Biochemist: What is the target, and where does the binder sit?

Structural biologist: It is a DUF4351 domain-containing protein from Planctomycetia, possibly just one domain of it. The site is a helical surface that mixes small and nonpolar side chains with charged ones, and the binder lays two helices against it.

Biochemist: The target sequence is: MLESPLIDELVMEKYGDLLTEKTRQAACETAQRAIRTVLETRFGEVPRDLVEEIESVELDDQLQTLTRTAAACPDLDAFRRAVARS

The starting binder is: VKKESKDEKIAKKIIKKMAAKQIIPAILNQIETIKILKKQLKKAKKKKKKKKKKGGGGGEDIEELIIRINIAINRLELELIKLIEFLLAIMAIV

The two are predicted to dock like this:
């Protein structure tokens, strides 16, 4: 079968964009779930408003900082203040 | 022997580089989080051992904490494996 080079280029660009977004989503969602898992382990059920705040954080460096805070914070209110500051 | 166009080689390189930039920090973050929880597990086990030596009640609360930490570690380890497999799948497809 003969395929157009222009069509092949367009397909590769489209799949590249899709994979870029899927990879960003996977990294982001994994970090958000890690934060929730740590908080639920330490403090019990996490309030829905706090879950929504965690799910609004998408920057990798902010999520890394919050993951460490979730593991180290003395109580849930301390974590709430950290999320609000991020 | 397959023949790759210049555009296909460039696109594959970009995809692999992007995946590494986005996924590897997440893998490292997950590993560090697991290590922190393992340290907390050791601390809880030591606290349980000290309470048993003193003959105090209340070991049930510490035991429940130990169980919850183990469940969390196992969950994070499974998610770590899935994240690694996701990166490897991208590298194999591209």
């Amino acid at each position: 079968m003969l395929e157009s080079p222009l069509i092949d280029e367009l397909v590769m660009e489209k799949y590249g964009d899709l994979l870029t977004e899927k990879t960003r989503q996977a990294a982001c969602e994994t970090a958000q779930r890690a934060i929730r898992t740590v908080l639920e382990t330490r403090f019990g059920e996490v309030p829905r408003d706090l879950v929504e705040e965690i799910e609004s954080v998408e920057l990798d460096d902010q999520l890394q900082t919050l993951t460490r805070t979730a593991a180290a914070c003395p109580d849930l209110d301390a974590f709430r203040r950290a999320v609000a500051r991020s | 022997v397959k023949k790759e166009s210049k555009d296909e080689k460039i696109a594959k390189k970009i995809i692999k580089k992007m995946a590494a930039k986005q996924i590897i920090p997440a893998i490292l973050n997950q590993i560090e989080t697991i290590k922190i929880l393992k340290k907390q597990l050791k601390k809880a086990k030591k606290k349980k051992k000290k309470k048993k030596k003193k003959g105090g009640g209340g070991g049930e609360d510490i035991e429940e904490l130990i169980i919850r930490i183990n469940i969390a570690i196992n969950r994070l380890e499974l998610e770590l494996i899935k994240l690694i497999e996701f990166l490897l799948a991208i590298m194999a497809i591209v």

What holds them together?

Structural biologist: All structures and binding outcomes here are computed, not measured. The binder's first helix runs from the target's M12 past T23 to T67 and A71. Its second covers the target's A34, T37 and T41 and forms a salt bridge with R33. Each design makes substitutions in the running best binder and is compared with it.

Biochemist: What's the verdict on I to E at position 93?

Structural biologist: Unfavourable, with weaker predicted binding. Neither side chain keeps a contact with the target at this end of the second helix, so the contacts don't explain the loss.

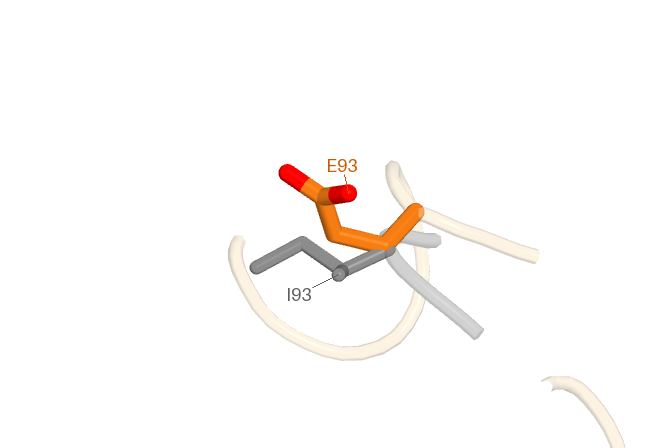
I to E at position 93, with no target residue near enough to draw; close-ups show old side chains gray, new ones orange and target residues blue. The close-ups each come from a single predicted structure, whose polar contacts are dashed; the discussion ignores those that don't recur across predictions.

Biochemist: What does L to F at position 76 do to the strength of the complex?

Structural biologist: It weakens it greatly in the prediction. The binder's L76 packs against the target's A34 and T37, whereas with phenylalanine no reliable binding mode emerges. A rigid ring is probably too large for that space.

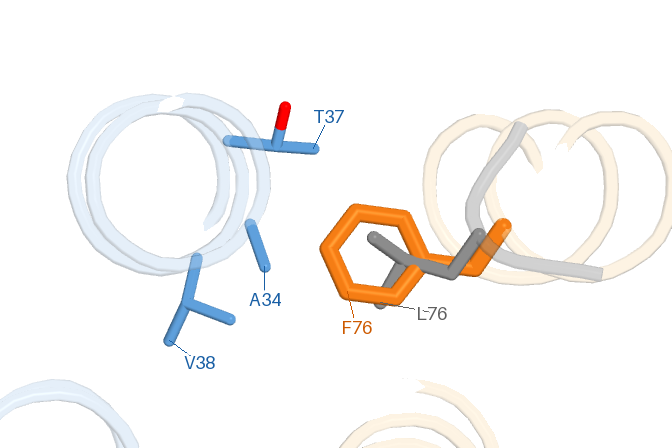
L to F at position 76, with target A34, T37 and V38.

Biochemist: With L to F at position 87, does the binder still hold on as well?

Structural biologist: Yes, and the prediction is even better, so this becomes the running best. Neither residue steadily touches the target. Elsewhere, the binder's K12 and E79 gain packing against the target's M12 and R33, while its M18 loses the target's T20. The ring may act indirectly, by adjusting how the binder's helices sit.

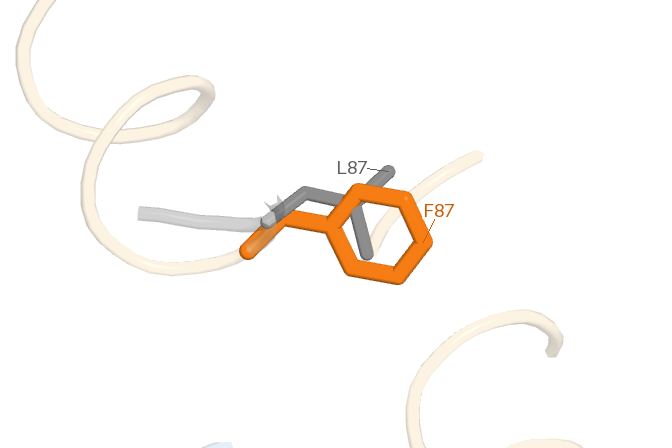
L to F at position 87, with no target residue near enough to draw.

Biochemist: Claim: E to A at position 8 makes a better binder than the running best. Agree or disagree?

Structural biologist: Disagree; it's predicted to be about equal, so E8 stays. That glutamate only grazes the target's D8 and E9, and alanine only grazes M12. The binder's K12 also loses its packing on the target's M12, suggesting that this edge tolerates some change.

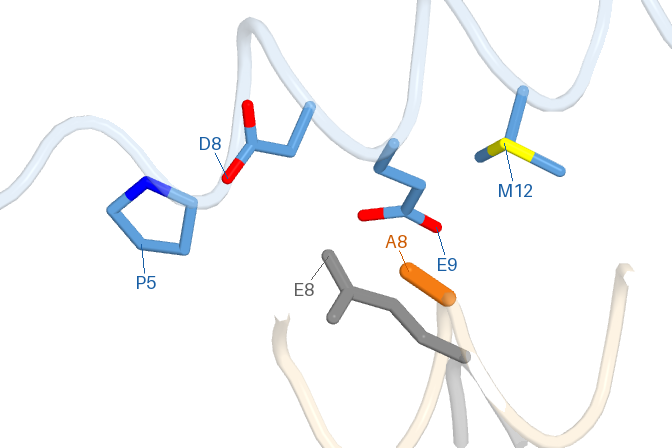
E to A at position 8, with target P5, D8, E9 and M12.

Biochemist: Do Q to K at position 22, N to Y at position 29 and L to A at position 83 together strengthen the hold?

Structural biologist: No, predicted binding gets much weaker, with no dependable placement. In the running best, Q22 packs on the target's T23 and R24, N29 packs on Q64 and T67 and hydrogen-bonds to T67, and L83 brushes A26 and T30. This design alone can't show which substitution matters.

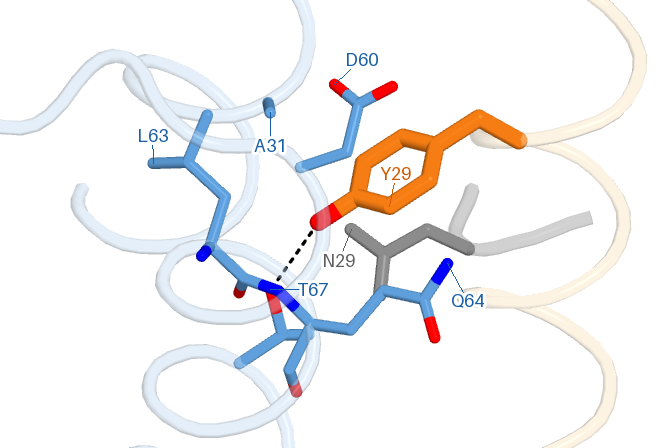
N to Y at position 29, with target A31, D60, L63, Q64 and T67.

Biochemist: And the verdict on N to Y at position 29 alone?

Structural biologist: Very unfavourable, with much weaker predicted binding and again no convincing arrangement. Tyrosine is therefore enough to do the damage, though the other two substitutions aren't cleared. It probably cannot fit where the small amide reaches the target's T67.

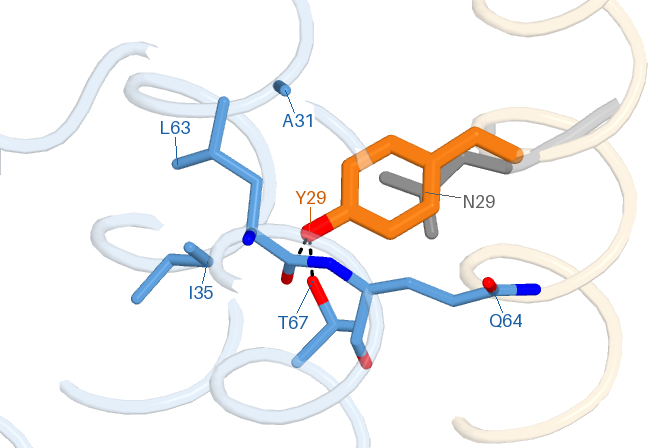
N to Y at position 29, with target A31, I35, L63, Q64 and T67.

Biochemist: What do Q to W at position 22, I to L at position 23 and F to M at position 86 do to the complex?

Structural biologist: Nothing notable to its predicted strength, so they aren't kept. Tryptophan still packs on the target's T23 and R24, leucine on T23, and methionine on T23 and A26, though no longer on K22. The binder's D7 and M18 gain packing on the target's E9 and T20. This patch seems to accept different shapes, unless gains and losses cancel.

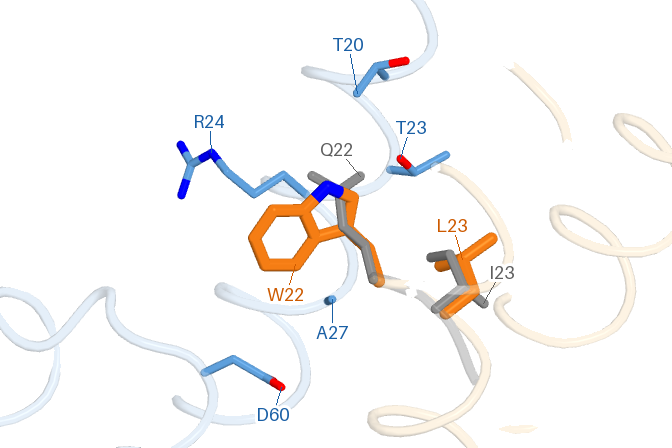
Q to W at position 22 and I to L at position 23, with target T20, T23, R24, A27 and D60.

Biochemist: With K to A at position 12, A to G at position 19 and L to S at position 37, does it hold on as well?

Structural biologist: No, it's predicted to hold far less well, and its position becomes uncertain. Beforehand, the binder's K12 packs on the target's M12, while its A19 lies lightly against T23 and its L37 against V38 and T41. All three substitutions remove nonpolar surface, and glycine can loosen a helix, but their effects can't be separated.

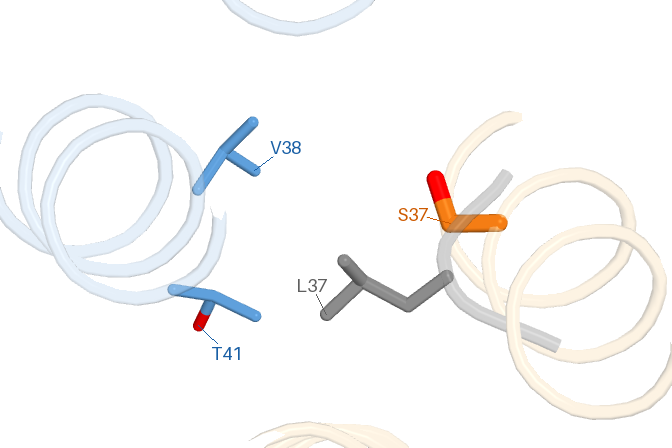
L to S at position 37, overlaid on the earlier design's pose, with target V38 and T41.

Biochemist: Claim: A to L at position 72 beats the running best. Agree or disagree?

Structural biologist: Disagree; it's predicted to bind far worse. Alanine just reaches the target's T37 and T41, while leucine packs on both and on V38. New contacts also form with the target's L19 and R68, but the binder's I69 loses T41, its K12 loses M12, and its N29 switches its hydrogen bond from T67 to R68. The bulk seems to push the binder into a poorer fit.

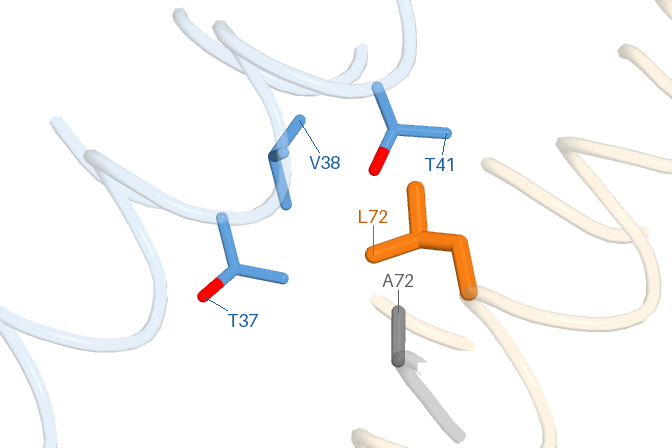
A to L at position 72, with target T37, V38 and T41.

Biochemist: Do E to R at position 8, L to R at position 37 and E to Q at position 79 strengthen the hold?

Structural biologist: No, it's expected to be much weaker, and no trustworthy complex forms. The binder's E8 and L37 make only glancing contacts beforehand, but its E79 has a salt bridge with the target's R33, which neutral glutamine cannot keep. Arginine at 37 would also put a charge near the target's V38. Either could contribute.

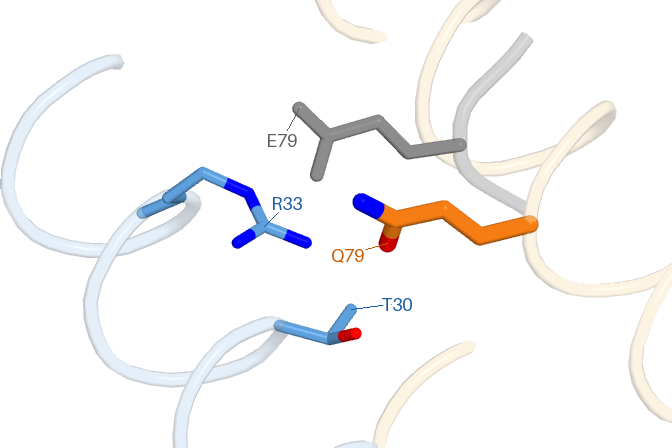
E to Q at position 79, overlaid on the earlier design's pose, with target T30 and R33.

Biochemist: What's the verdict on I to Y at position 15?

Structural biologist: Unfavourable, with weaker computed binding. Isoleucine packs on the target's G16. Tyrosine keeps that, reaches the target's own Y15 and hydrogen-bonds to the backbone of M12. The binder's M18 regains the target's T20, while its K12 loses M12. These contacts offer no clear cause, and an added hydrogen bond is evidently no guarantee.

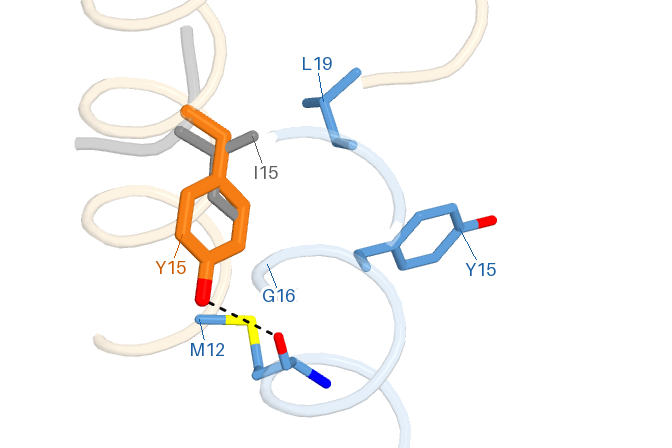
I to Y at position 15, with target M12, Y15, G16 and L19.

Biochemist: What does N to D at position 29 do to the strength of the complex?

Structural biologist: It weakens it sharply in the model. Aspartate is about the size of asparagine, yet it loses both the packing and the hydrogen bond with the target's T67 and only skims Q64. Together with the tyrosine result, that suggests this position needs something both compact and uncharged.

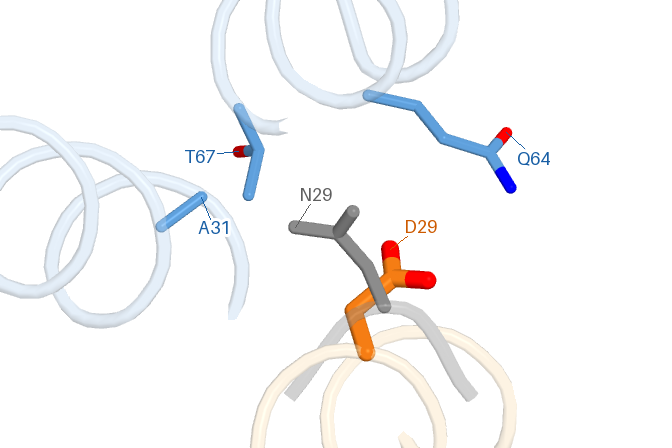
N to D at position 29, with target A31, Q64 and T67.

Biochemist: With L to P at position 37, F to Y at position 86 and I to R at position 90, does it hold on as well?

Structural biologist: No, the predicted hold is far poorer, without a credible placement. In the running best, F86 packs on the target's K22, T23 and A26, while I90 grazes T23 and L37 grazes V38 and T41. Proline can break a helix, and the other two add polarity to a packing surface. Every design replacing the binder's L37 fares badly, but none isolates it.

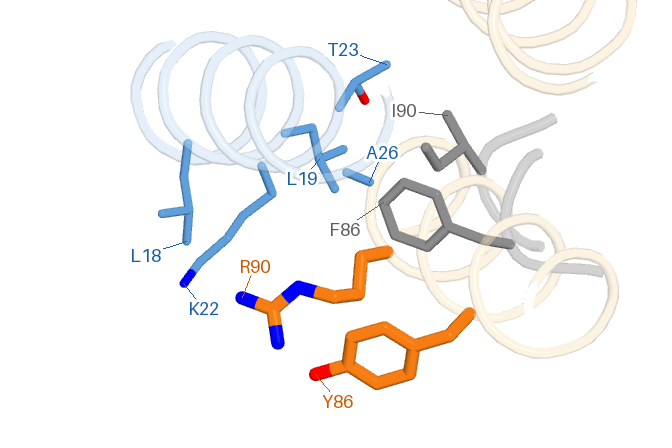
F to Y at position 86 and I to R at position 90, overlaid on the earlier design's pose, with target L18, L19, K22, T23 and A26.

Biochemist: Claim: P to Y at position 25 gives a better binder. Agree or disagree?

Structural biologist: Disagree; predicted binding is far worse. Proline sits lightly against the target's D60 and Q64, and tyrosine makes no lasting contact. The binder's A19 gains packing on the target's L19, but its N29 loses the hydrogen bond to T67. Proline may shape the first helix to suit this surface.

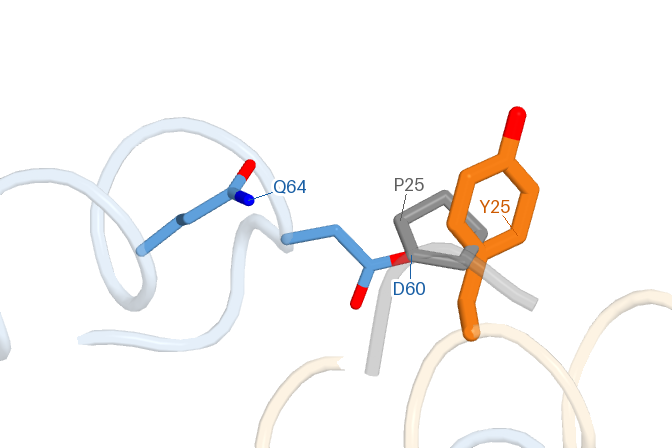
P to Y at position 25, with target D60 and Q64.

Biochemist: Does A to G at position 72 strengthen the hold?

Structural biologist: Yes, it strengthens predicted binding and becomes the running best. Like alanine, glycine only just meets the target's T37 and T41, so no new contact explains it. Given leucine's result, less bulk here may let the helices settle closer.

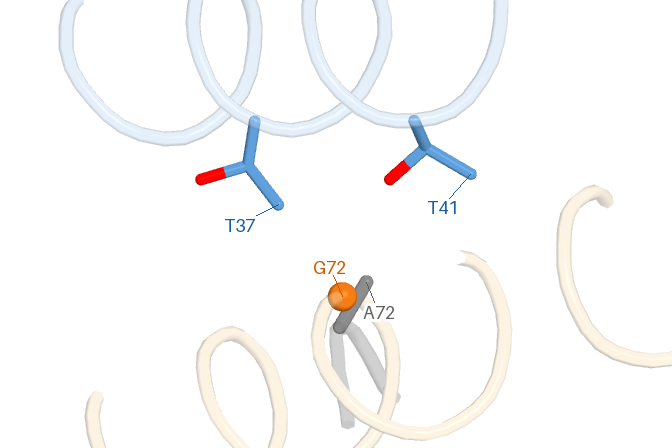
A to G at position 72, with target T37 and T41.

Biochemist: What's the verdict on E to I at position 8, I to L at position 36 and E to D at position 79?

Structural biologist: Favourable: predicted binding improves, and all three are kept. Isoleucine brushes the target's M12, where glutamate has no steady contact. Leucine at 36 touches the target's A71 more lightly than before, while the binder's Q40 gains a hydrogen bond to that residue's backbone. Aspartate retains the packing and salt bridge with the target's R33. No single substitution can take the credit.

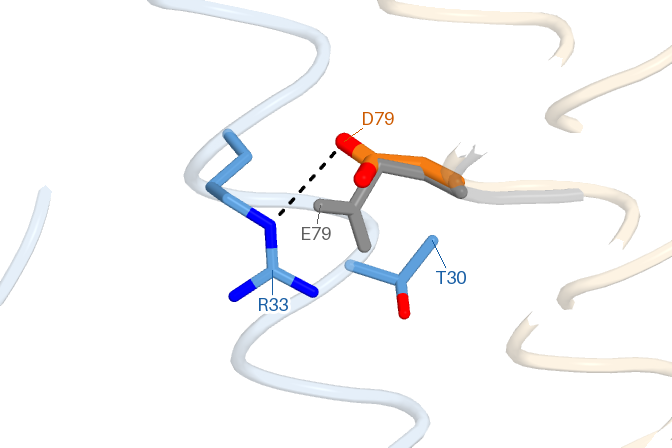
E to D at position 79, with target T30 and R33.

Biochemist: Which design is best overall?

Structural biologist: That last one, combining F87, G72, I8, L36 and D79. It's predicted to bind far better than the start, with a confidently modelled interface.

Its sequence is: VKKESKDIKIAKKIIKKMAAKQIIPAILNQIETIKLLKKQLKKAKKKKKKKKKKGGGGGEDIEELIIRINIGINRLELDLIKLIEFFLAIMAIV

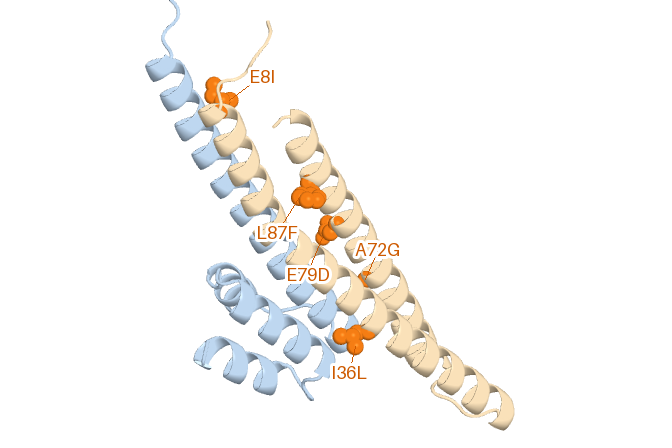
The final complex, with the target pale blue, the binder pale orange and side chains that differ from the start as orange spheres.

Biochemist: So what does this target want from a binder?

Structural biologist: The predictions favor close packing along both helices. On the binder's first, I15 covers the target's G16 and L19, residues 22 and 23 meet T23 with some freedom of shape, and T33 meets T67. On the second, they favor leucine at 76 against the target's A34 and T37, glycine at 72 facing T37 and T41, and nonpolar residues at 83, 86 and 90 along T23 to T30. Phenylalanine at 87 seems to help indirectly.

Every improved design keeps an acid at 79 for the target's R33. In the final model, the binder's R75 also pairs with the target's E40, and its Q22, Q40 and R68 hydrogen-bond to the target's backbone.

The predictions also favor keeping the binder's P25, I93 and N29, although N29 is not a steady contact in the final model. They argue against bulk at 72, aromatic rings at 15, 25, 29 and 76, and negative charge at 29 or 93. More tentatively, they favor leaving the binder's L37 alone.